# Tuning an antibody Fv against a DUF1772 domain-containing protein

The target is a DUF1772 domain-containing protein from Mycobacteriales: MRLSKRDVPLIASAALFVVSQANIVRLLGPAGPRVLEVQTAWSARRYREILEKMDVRETARFRSHYYPDFVHPAIYAVALRAGAERLGELMPIPPATARVLALAPVLSAAGDYVENIVGLHLLDRPEHITDSVVRATSAVSIAKWTLALGSLGYLTAGFGSVLVRSIRR

The starting Fv, numbered sequentially along each chain: VH: EVQLQQSGAELVRAGSSVKMSCKASGYDFDYYGINWVKQRPGQGLEWIGYINPYNGNTKYNEKFKGKTTLTVDKSSSTAYMQLRSLTSEDSAVYFCARNNIFAPASEDWYWGQGTTLTVSS VL: DISMTQGTSSLSARLGDRVTISCRASQDIDEFLNWYQQKPDGTVSLLIYYTGHLASGVPSRFSGSGSGTDYSLTISTLEQEDIATYFCQQLDSYPWTFGGGTKLEIK

This is the structural model for those sequences.
């Protein structure tokens, strides 16, 4: 691969993502598994069961992780977009695909913000933990993961393809 | 407005049982915890336990396990505490208090007016 | 069980004085502490939650602070309506224990 001015923003944002992710994992501690569980709950009963697994300190850690998680999505969105721009220098990307790669990370981050706002609200107002709210927020979570992982998957395959071609020559 | 209305004062004989009530209004009863607290003169406040009306789950202070039973009636938005095998040491004011069981150190605490229990020999 | 110790069971002060009530936990409670006010008629209400957050409708003359094992409630300018008994409660570990209370009186 050739060096590019776009390598600096990609490497910097990827490094910042790793630091931000590590901080959120550290903050969550034993509450970590509860995050994905609430994001994939399809009933108020399941959502409440997940919250009840946590003791007082775990619940405080779970609540606290939402605040850095308002910054974290911007970081990964920047990293994914930087990756898409760099890949476009190394191989042709169809114009429609390039547009999707530019927008999907932003929409995924928007989903994270919605999820964070709802998540904090449900902790403060447990009467609003209803089947409809839980299903709606879990649908947002699935959509955001699809957009983020889809973007990551395309970029990984693209960079992998470029590397393979580089070696075979 | 959140309100917890407790049942009236009780005078009961030692060895008997008593069941007191805490009627909630002004919020969705099923979704907040109901705590019970004992206050004896000179001993301050003791947390007895709580009940989650949504699923009936309880948490008891071990000191009161076996002495107390916490229940709810969702249809009447009423929590109950039963005390058994009463002794003079059970004479106290008993409070119910609402909280958020998912955020116990939060603003969601609202107290009832208390029920005075007097146990006679 | 975490024991909660309020350093004074009774405190006398003049109107307008700054009053500080202490509460000490037998172990680190990570700021999971509420303060309650019990008026002379027996009415109990939440004053401060999570160490330093004022409950709705509580006058700004009340404040809370602390960390680890040491916590305090401060009334910046004592008023007649502040005559009450003040209790701390830890909410870190079951059972959720209370301090012994501090009765505040006017000189």
């Amino acid at each position: 691969m050739r060096l590019s001015k776009r390598d600096v923003p990609l490497i910097a944002s990827a490094a910042l993502f790793v630091v931000s992710q590590a901080n959120i994992v550290r903050l969550l501690g034993p509450a970590g598994p509860r995050v994905l569980e609430v994001q994939t709950a399809w009933s108020a009963r399941r959502y409440r069961e997940i919250l009840e697994k946590m003791d007082v300190r775990e619940t405080a850690r779970f609540r606290s992780h939402y605040y850095p998680d308002f910054v974290h999505p911007a970081i990964y969105a920047v990293a994914l977009r930087a990756g898409a721009e760099r890949l476009g220098e190394l191989m042709p990307i169809p114009p429609a695909t390039a547009r999707v790669l530019a927008l999907a990370p932003v929409l995924s981050a928007a989903g994270d913000y919605v999820e964070n706002i709802v998540g904090l609200h449900l902790l403060d107002r447990p009467e609003h933990i209803t089947d409809s709210v839980v299903r709606a927020t879990s649908a947002v979570s699935i959509a955001k993961w699809t957009l983020a992982l889809g973007s990551l998957g395309y970029l990984t395959a693209g960079f992998g393809s470029v590397l393979v071609r580089s070696i075979r020559r | 407005e959140v309100q917890l209305q407790q049942s009236g004062a009780e005078l009961v004989r030692a060895g008997s049982s008593v069941k007191m009530s805490c009627k909630a209004s002004g919020y969705d009863f099923d979704y907040y915890g109901i705590n019970w607290v004992k206050q004896r003169p000179g001993q301050g406040l003791e947390w007895i336990g709580y009940i989650n009306p949504y699923n009936g789950n309880t948490k008891y202070n071990e000191k009161f396990k076996g002495k107390t039973t916490l229940t709810v009636d969702k249809s009447s938005s009423t929590a109950y505490m039963q005390l058994r095998s009463l002794t003079s040491e059970d004479s106290a004011v008993y409070f119910c208090a609402r909280n958020n069981i998912f955020a116990p150190a939060s603003e969601d605490w609202y107290w009832g007016q208390g029920t005075t229990l007097t146990v006679s020999s | 069980d975490i024991s909660m110790t309020q350093g004074t069971s009774s405190l006398s002060a003049r109107l307008g004085d700054r009053v500080t009530i202490s509460c000490r936990a037998s172990q680190d409670i990570d700021e999971f502490l509420n303060w309650y006010q019990q008026k002379p008629d027996g009415t109990v209400s939440l004053l401060i939650y999570y160490t330093g957050h004022l409950a709705s409708g509580v006058p700004s003359r009340f404040s809370g602070s602390g960390s680890g094992t040491d916590y305090s409630l401060t009334i910046s300018t004592l008023e007649q309506e502040d005559i009450a008994t003040y209790f701390c409660q830890q909410l870190d570990s079951y059972p959720w224990t209370f301090g012994g209370g501090t009765k505040l009186e006017i000189k």

Every structure and effect described here comes from a computational prediction, with nothing measured in the lab.

## Round 1: Heavy-chain N55

The first substitution is N to K at position 55 of the heavy chain, in CDR-H2. Predicted affinity decreases sharply, and the starting design is kept.

Heavy-chain N55 forms a hydrogen bond with target E52. Lysine might seem a natural partner for that glutamate, but with it the antibody can no longer be placed reliably on the target. Perhaps the long side chain fits poorly where a short amide sits, though there are no dependable contacts to confirm this.

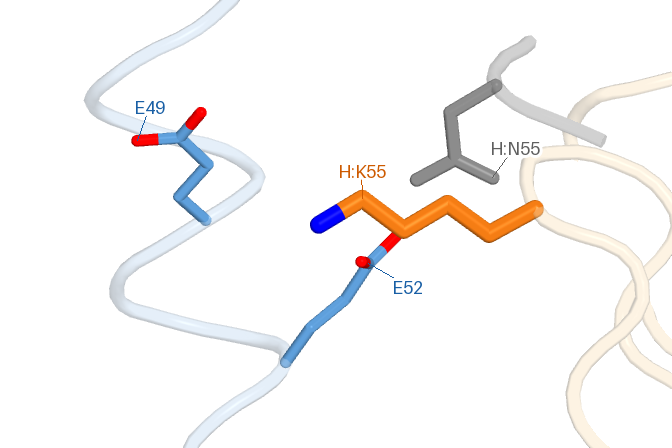
N to K at heavy-chain position 55, with the old side chain in gray, the new one in orange and target E49 and E52 in blue. Here and below, any dashes link polar atoms that lie close in one sampled model; only those that persist from model to model count as bonds in the text.

## Round 2: Light-chain D92

With D to L at position 92 of the light chain, in CDR-L3, the antibody is predicted to bind better. This becomes the best design so far.

The aspartate lies against target R57 and forms a salt bridge with it. Leucine gives up the charge but keeps the contact and also reaches target V56. Elsewhere, light-chain D28 and D30 lose their contacts with target R57, and heavy-chain Y31 parts from target R48. A plausible reading is that valine and the hydrocarbon stem of arginine offer a nonpolar surface worth more than the salt bridge, which must compete with water.

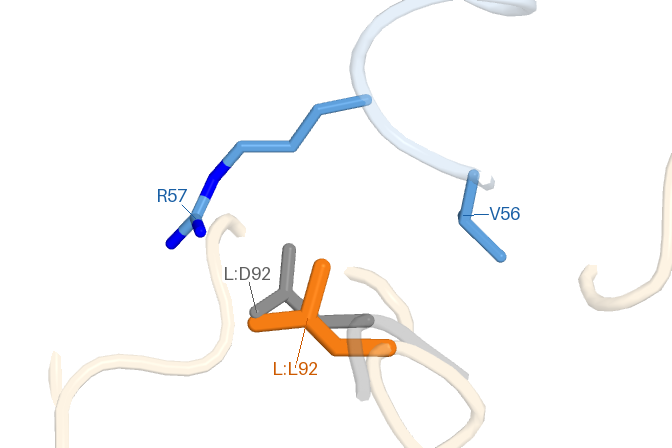
D to L at light-chain position 92, beside target V56 and R57.

## Round 3: Heavy-chain F102

In CDR-H3, F to D at position 102 of the heavy chain decreases predicted affinity, so phenylalanine stays.

The ring rests against target R48, L51, E52, P126 and I129, whereas aspartate only grazes target L51 and T59. Heavy-chain N100 also loses target P126 and light-chain L92 loses target V56, although heavy-chain Y31 regains target R48. A short, charged group probably covers this partly nonpolar patch poorly.

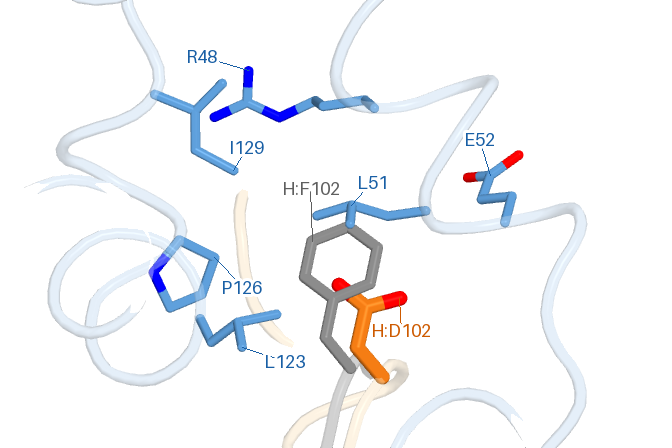
F to D at heavy-chain position 102, among target R48, L51, E52, L123, P126 and I129.

## Round 4: Light-chain G52

Next comes G to S at position 52 of the light chain, in CDR-L2. Predicted affinity is essentially unchanged, and the substitution is not carried forward.

Neither residue makes a lasting contact with the target, so the added hydroxyl appears to have no partner there. Light-chain L92 slips away from target V56 without evident cost.

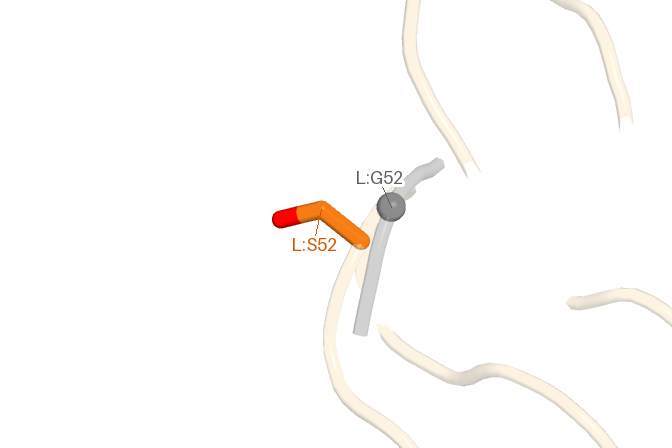
G to S at light-chain position 52, with no target residue near enough to draw.

## Round 5: Heavy-chain F102

A design with F to Q at position 102 of the heavy chain is predicted to bind about as well as the best design so far, which stays in place.

Glutamine gives up most of the ring's broad contact. It remains against target L51, however, and forms hydrogen bonds to that residue's backbone and to target T59. As with aspartate, heavy-chain Y31 gains target R48 and heavy-chain N100 loses target P126. The longer, neutral side chain seems to recover through hydrogen bonds what it sacrifices in coverage.

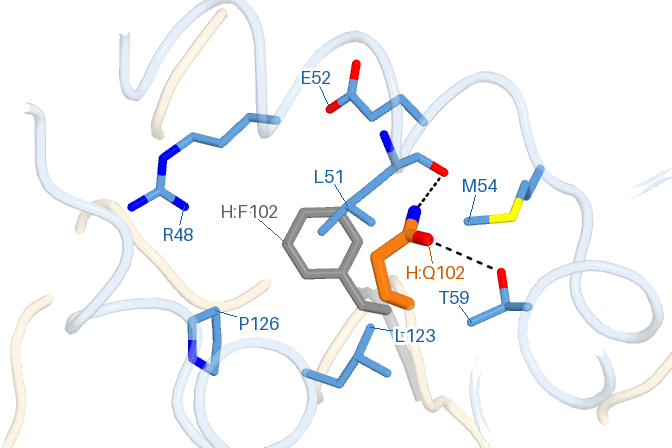
F to Q at heavy-chain position 102, with target residues including L51, T59 and P126.

## Round 6: Heavy-chain N52

The substitution N to H at position 52 of the heavy chain, in CDR-H2, leaves predicted affinity about level. Asparagine is retained.

Its hydrogen bond to target E52 gives way to a faint contact from histidine. Target R48 trades heavy-chain F102 for heavy-chain Y31, and light-chain L92 loses target V56. Either this hydrogen bond contributes little or the rearrangement offsets its loss.

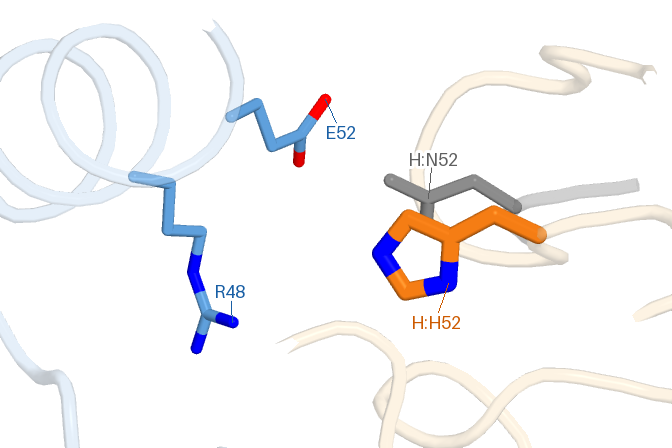
N to H at heavy-chain position 52, near target R48 and E52.

## Round 7: Heavy-chain Y54

After Y to Q at position 54 of the heavy chain, also in CDR-H2, the antibody is predicted to bind far worse. The substitution is dropped.

In the best design so far, this tyrosine lies against target R45 and R48. Aromatic rings pair well with the flat, charged ends of arginines, and glutamine may be unable to supply that surface. This remains an inference, since the variant yields no trustworthy arrangement of the complex.

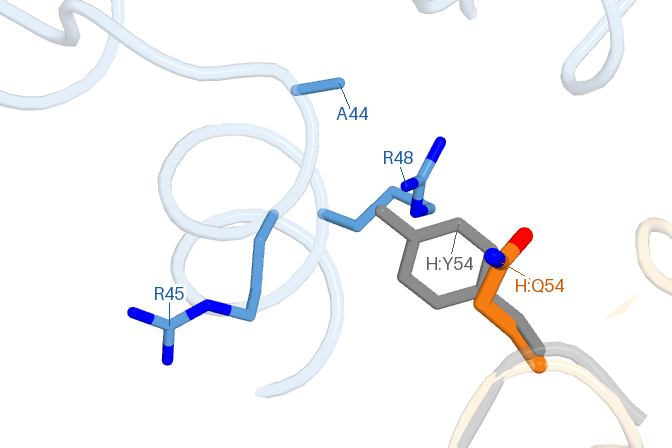
Y to Q at heavy-chain position 54, alongside target A44, R45 and R48.

## Round 8: Heavy-chain Y32

This round tries Y to R at position 32 of the heavy chain, in CDR-H1. Predicted affinity decreases, and tyrosine stays.

Tyrosine sits against target P126 and E127 and hydrogen-bonds to the latter. Arginine keeps the proline contact and forms a salt bridge with target E127, but also brings its positive charge close to target R125. Heavy-chain D28 loses target E127, while heavy-chain Y31 gains target R48. Repulsion, together with loss of the ring, probably outweighs the new salt bridge: a charge has to suit all its neighbors.

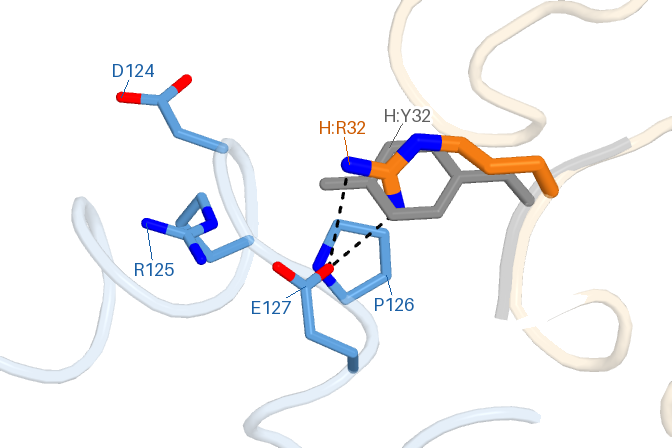
Y to R at heavy-chain position 32, with target D124, R125, P126 and E127.

## Round 9: Heavy-chain I101

With I to P at position 101 of the heavy chain, in CDR-H3, predicted affinity increases. The proline joins light-chain L92 in the best design so far.

Isoleucine only brushes target R48 and E52, and proline is just as lightly in touch with target P126. Heavy-chain F102 loses target E52, and heavy-chain Y31 gains target R48, as it also does in several discarded variants. The contacts therefore do not explain the gain. Proline restricts the backbone and may hold the loop in a useful shape.

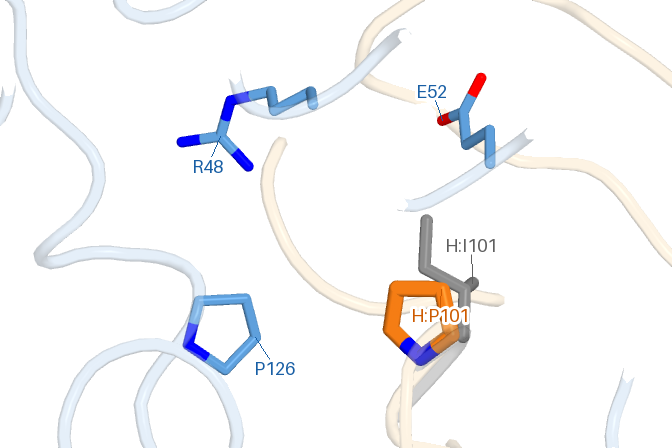
I to P at heavy-chain position 101, near target R48, E52 and P126.

## Round 10: Heavy-chain F102

The substitution F to L at position 102 of the heavy chain gives a design predicted to bind worse, and it is set aside.

Phenylalanine now contacts target R48, L51, P126 and I129, while leucine reaches only target L51 and L123. Being hydrophobic is apparently not enough. Taken with aspartate and glutamine, this suggests that the site needs either a ring's broad coverage or hydrogen bonds to compensate, and leucine offers neither.

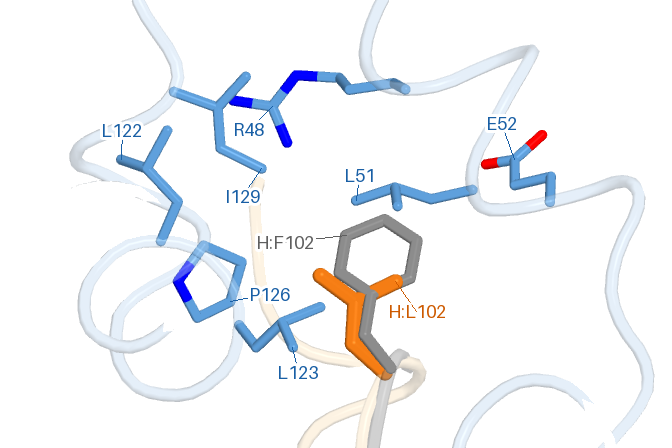
F to L at heavy-chain position 102, with target residues including R48, L51, L123, P126 and I129.

## Round 11: Heavy-chain N100

Still in CDR-H3, N to R at position 100 of the heavy chain brings a large decrease in predicted affinity. The best design so far is unchanged.

Asparagine hydrogen-bonds to the backbone of target L123 and nestles against target P126. With arginine, the modelled complex is too uncertain to read. A bond to the backbone demands close, precise placement, which may leave no room for a much longer, charged side chain.

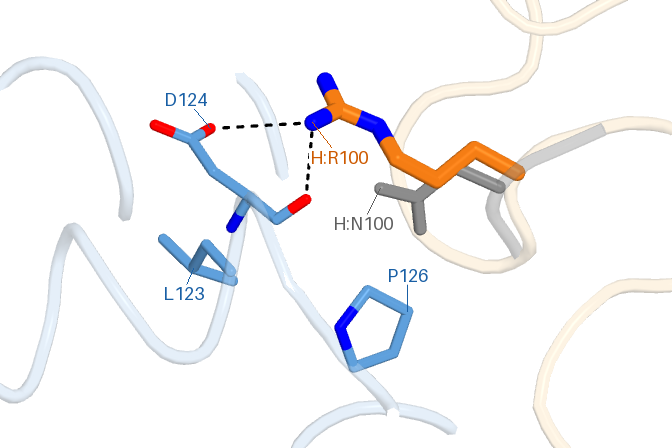
N to R at heavy-chain position 100, beside target L123, D124 and P126.

## Round 12: Heavy-chain D28

In CDR-H1, D to F at position 28 of the heavy chain makes no appreciable difference to predicted affinity, so aspartate remains.

Both side chains lie against target E127. Removing a negative charge next to a glutamate might be expected to help, but the similar result for such different residues suggests that this contact is peripheral.

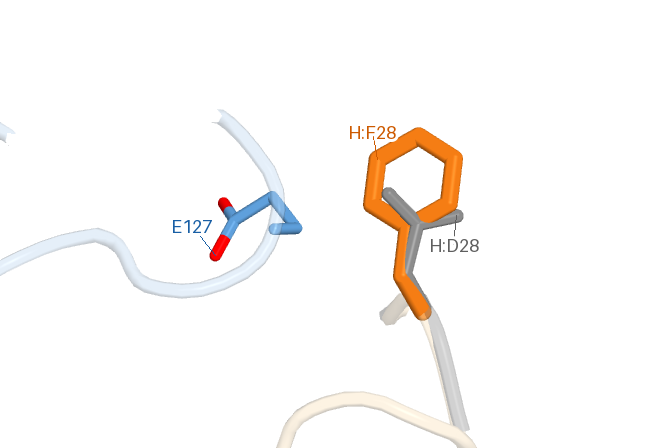
D to F at heavy-chain position 28, next to target E127.

## Round 13: Light-chain L91

Here the substitution is L to Y at position 91 of the light chain, in CDR-L3. The variant is predicted to bind better and becomes the best design so far.

Leucine hardly reaches target V56, whereas tyrosine settles against it. The heavy chain gains contacts too: its F102 meets target E52 and L123, and its P104 meets target T59. The larger ring plausibly fills a gap over the valine and helps seat the neighboring CDR-H3.

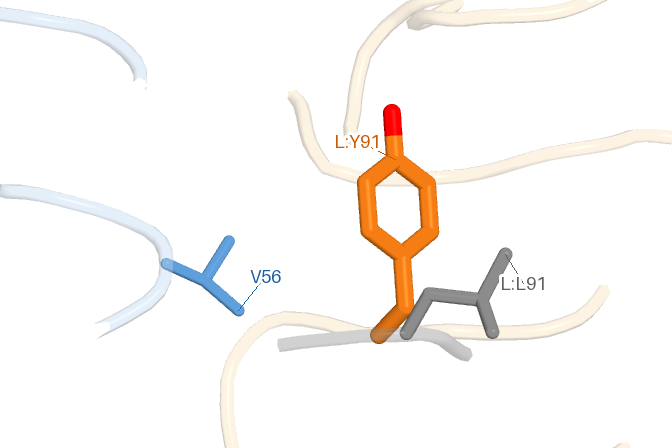
L to Y at light-chain position 91, beside target V56.

## Round 14: Heavy-chain N100

Following N to F at position 100 of the heavy chain, predicted affinity decreases steeply. Asparagine is kept.

By now the asparagine hydrogen-bonds to the backbone of both target L123 and D124. Phenylalanine preserves the contact with target P126, but its ring cannot make those bonds. Heavy-chain Y32, F102 and P104 also lose their packing against target E127, L123 and T59 respectively, though heavy-chain Y54 gains target R45. Together with the arginine result, this points to a need for a compact hydrogen-bonding side chain.

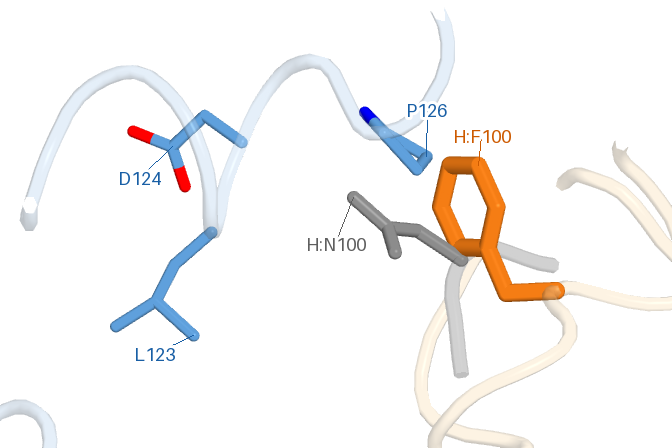
N to F at heavy-chain position 100, beside target L123, D124 and P126.

## The resulting design and what the target favors

The best design overall combines D to L at light-chain position 92, I to P at heavy-chain position 101 and L to Y at light-chain position 91. It is predicted to bind far better than the starting Fv, and its interface is modelled with confidence.

Its sequence is: VH: EVQLQQSGAELVRAGSSVKMSCKASGYDFDYYGINWVKQRPGQGLEWIGYINPYNGNTKYNEKFKGKTTLTVDKSSSTAYMQLRSLTSEDSAVYFCARNNPFAPASEDWYWGQGTTLTVSS VL: DISMTQGTSSLSARLGDRVTISCRASQDIDEFLNWYQQKPDGTVSLLIYYTGHLASGVPSRFSGSGSGTDYSLTISTLEQEDIATYFCQQYLSYPWTFGGGTKLEIK

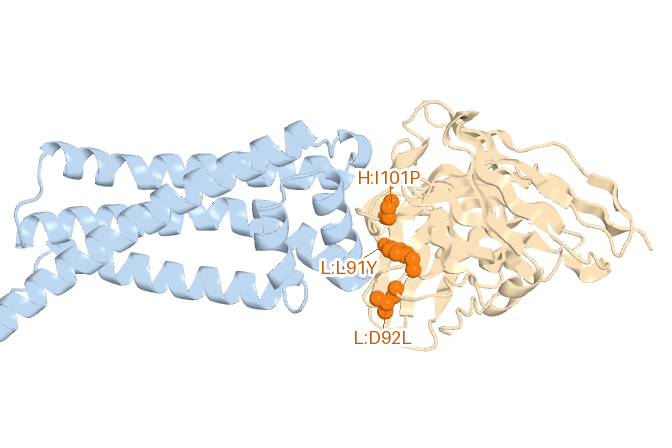
The whole final complex, with the target in pale blue, the antibody in pale orange and the side chains that differ from the start as orange spheres.

Along target L123 to E127, the predictions favor a small amide at heavy-chain 100 to bond with the backbone, and tyrosine at heavy-chain 32 to meet target P126 and E127. They favor proline at heavy-chain 101, possibly for loop shape, and phenylalanine at heavy-chain 102 to span target L51, P126 and I129, with glutamine a comparable option when tried. Near target R48 and E52, they favor an aromatic ring at heavy-chain 54 and asparagine over lysine at heavy-chain 55, although that asparagine's initial hydrogen bond is absent from the final model.

Around target V56 and R57, the preference is for aromatic or nonpolar bulk, supplied by light-chain Y91 and L92 alongside the unchanged light-chain F32. Light-chain D30 provides a salt bridge to target R57 in the final model.

The predictions argue against bulky residues at heavy-chain 100, aspartate or leucine at heavy-chain 102, and glutamine at heavy-chain 54. They also discourage adding a positive charge merely because a target glutamate is nearby, especially beside target R125.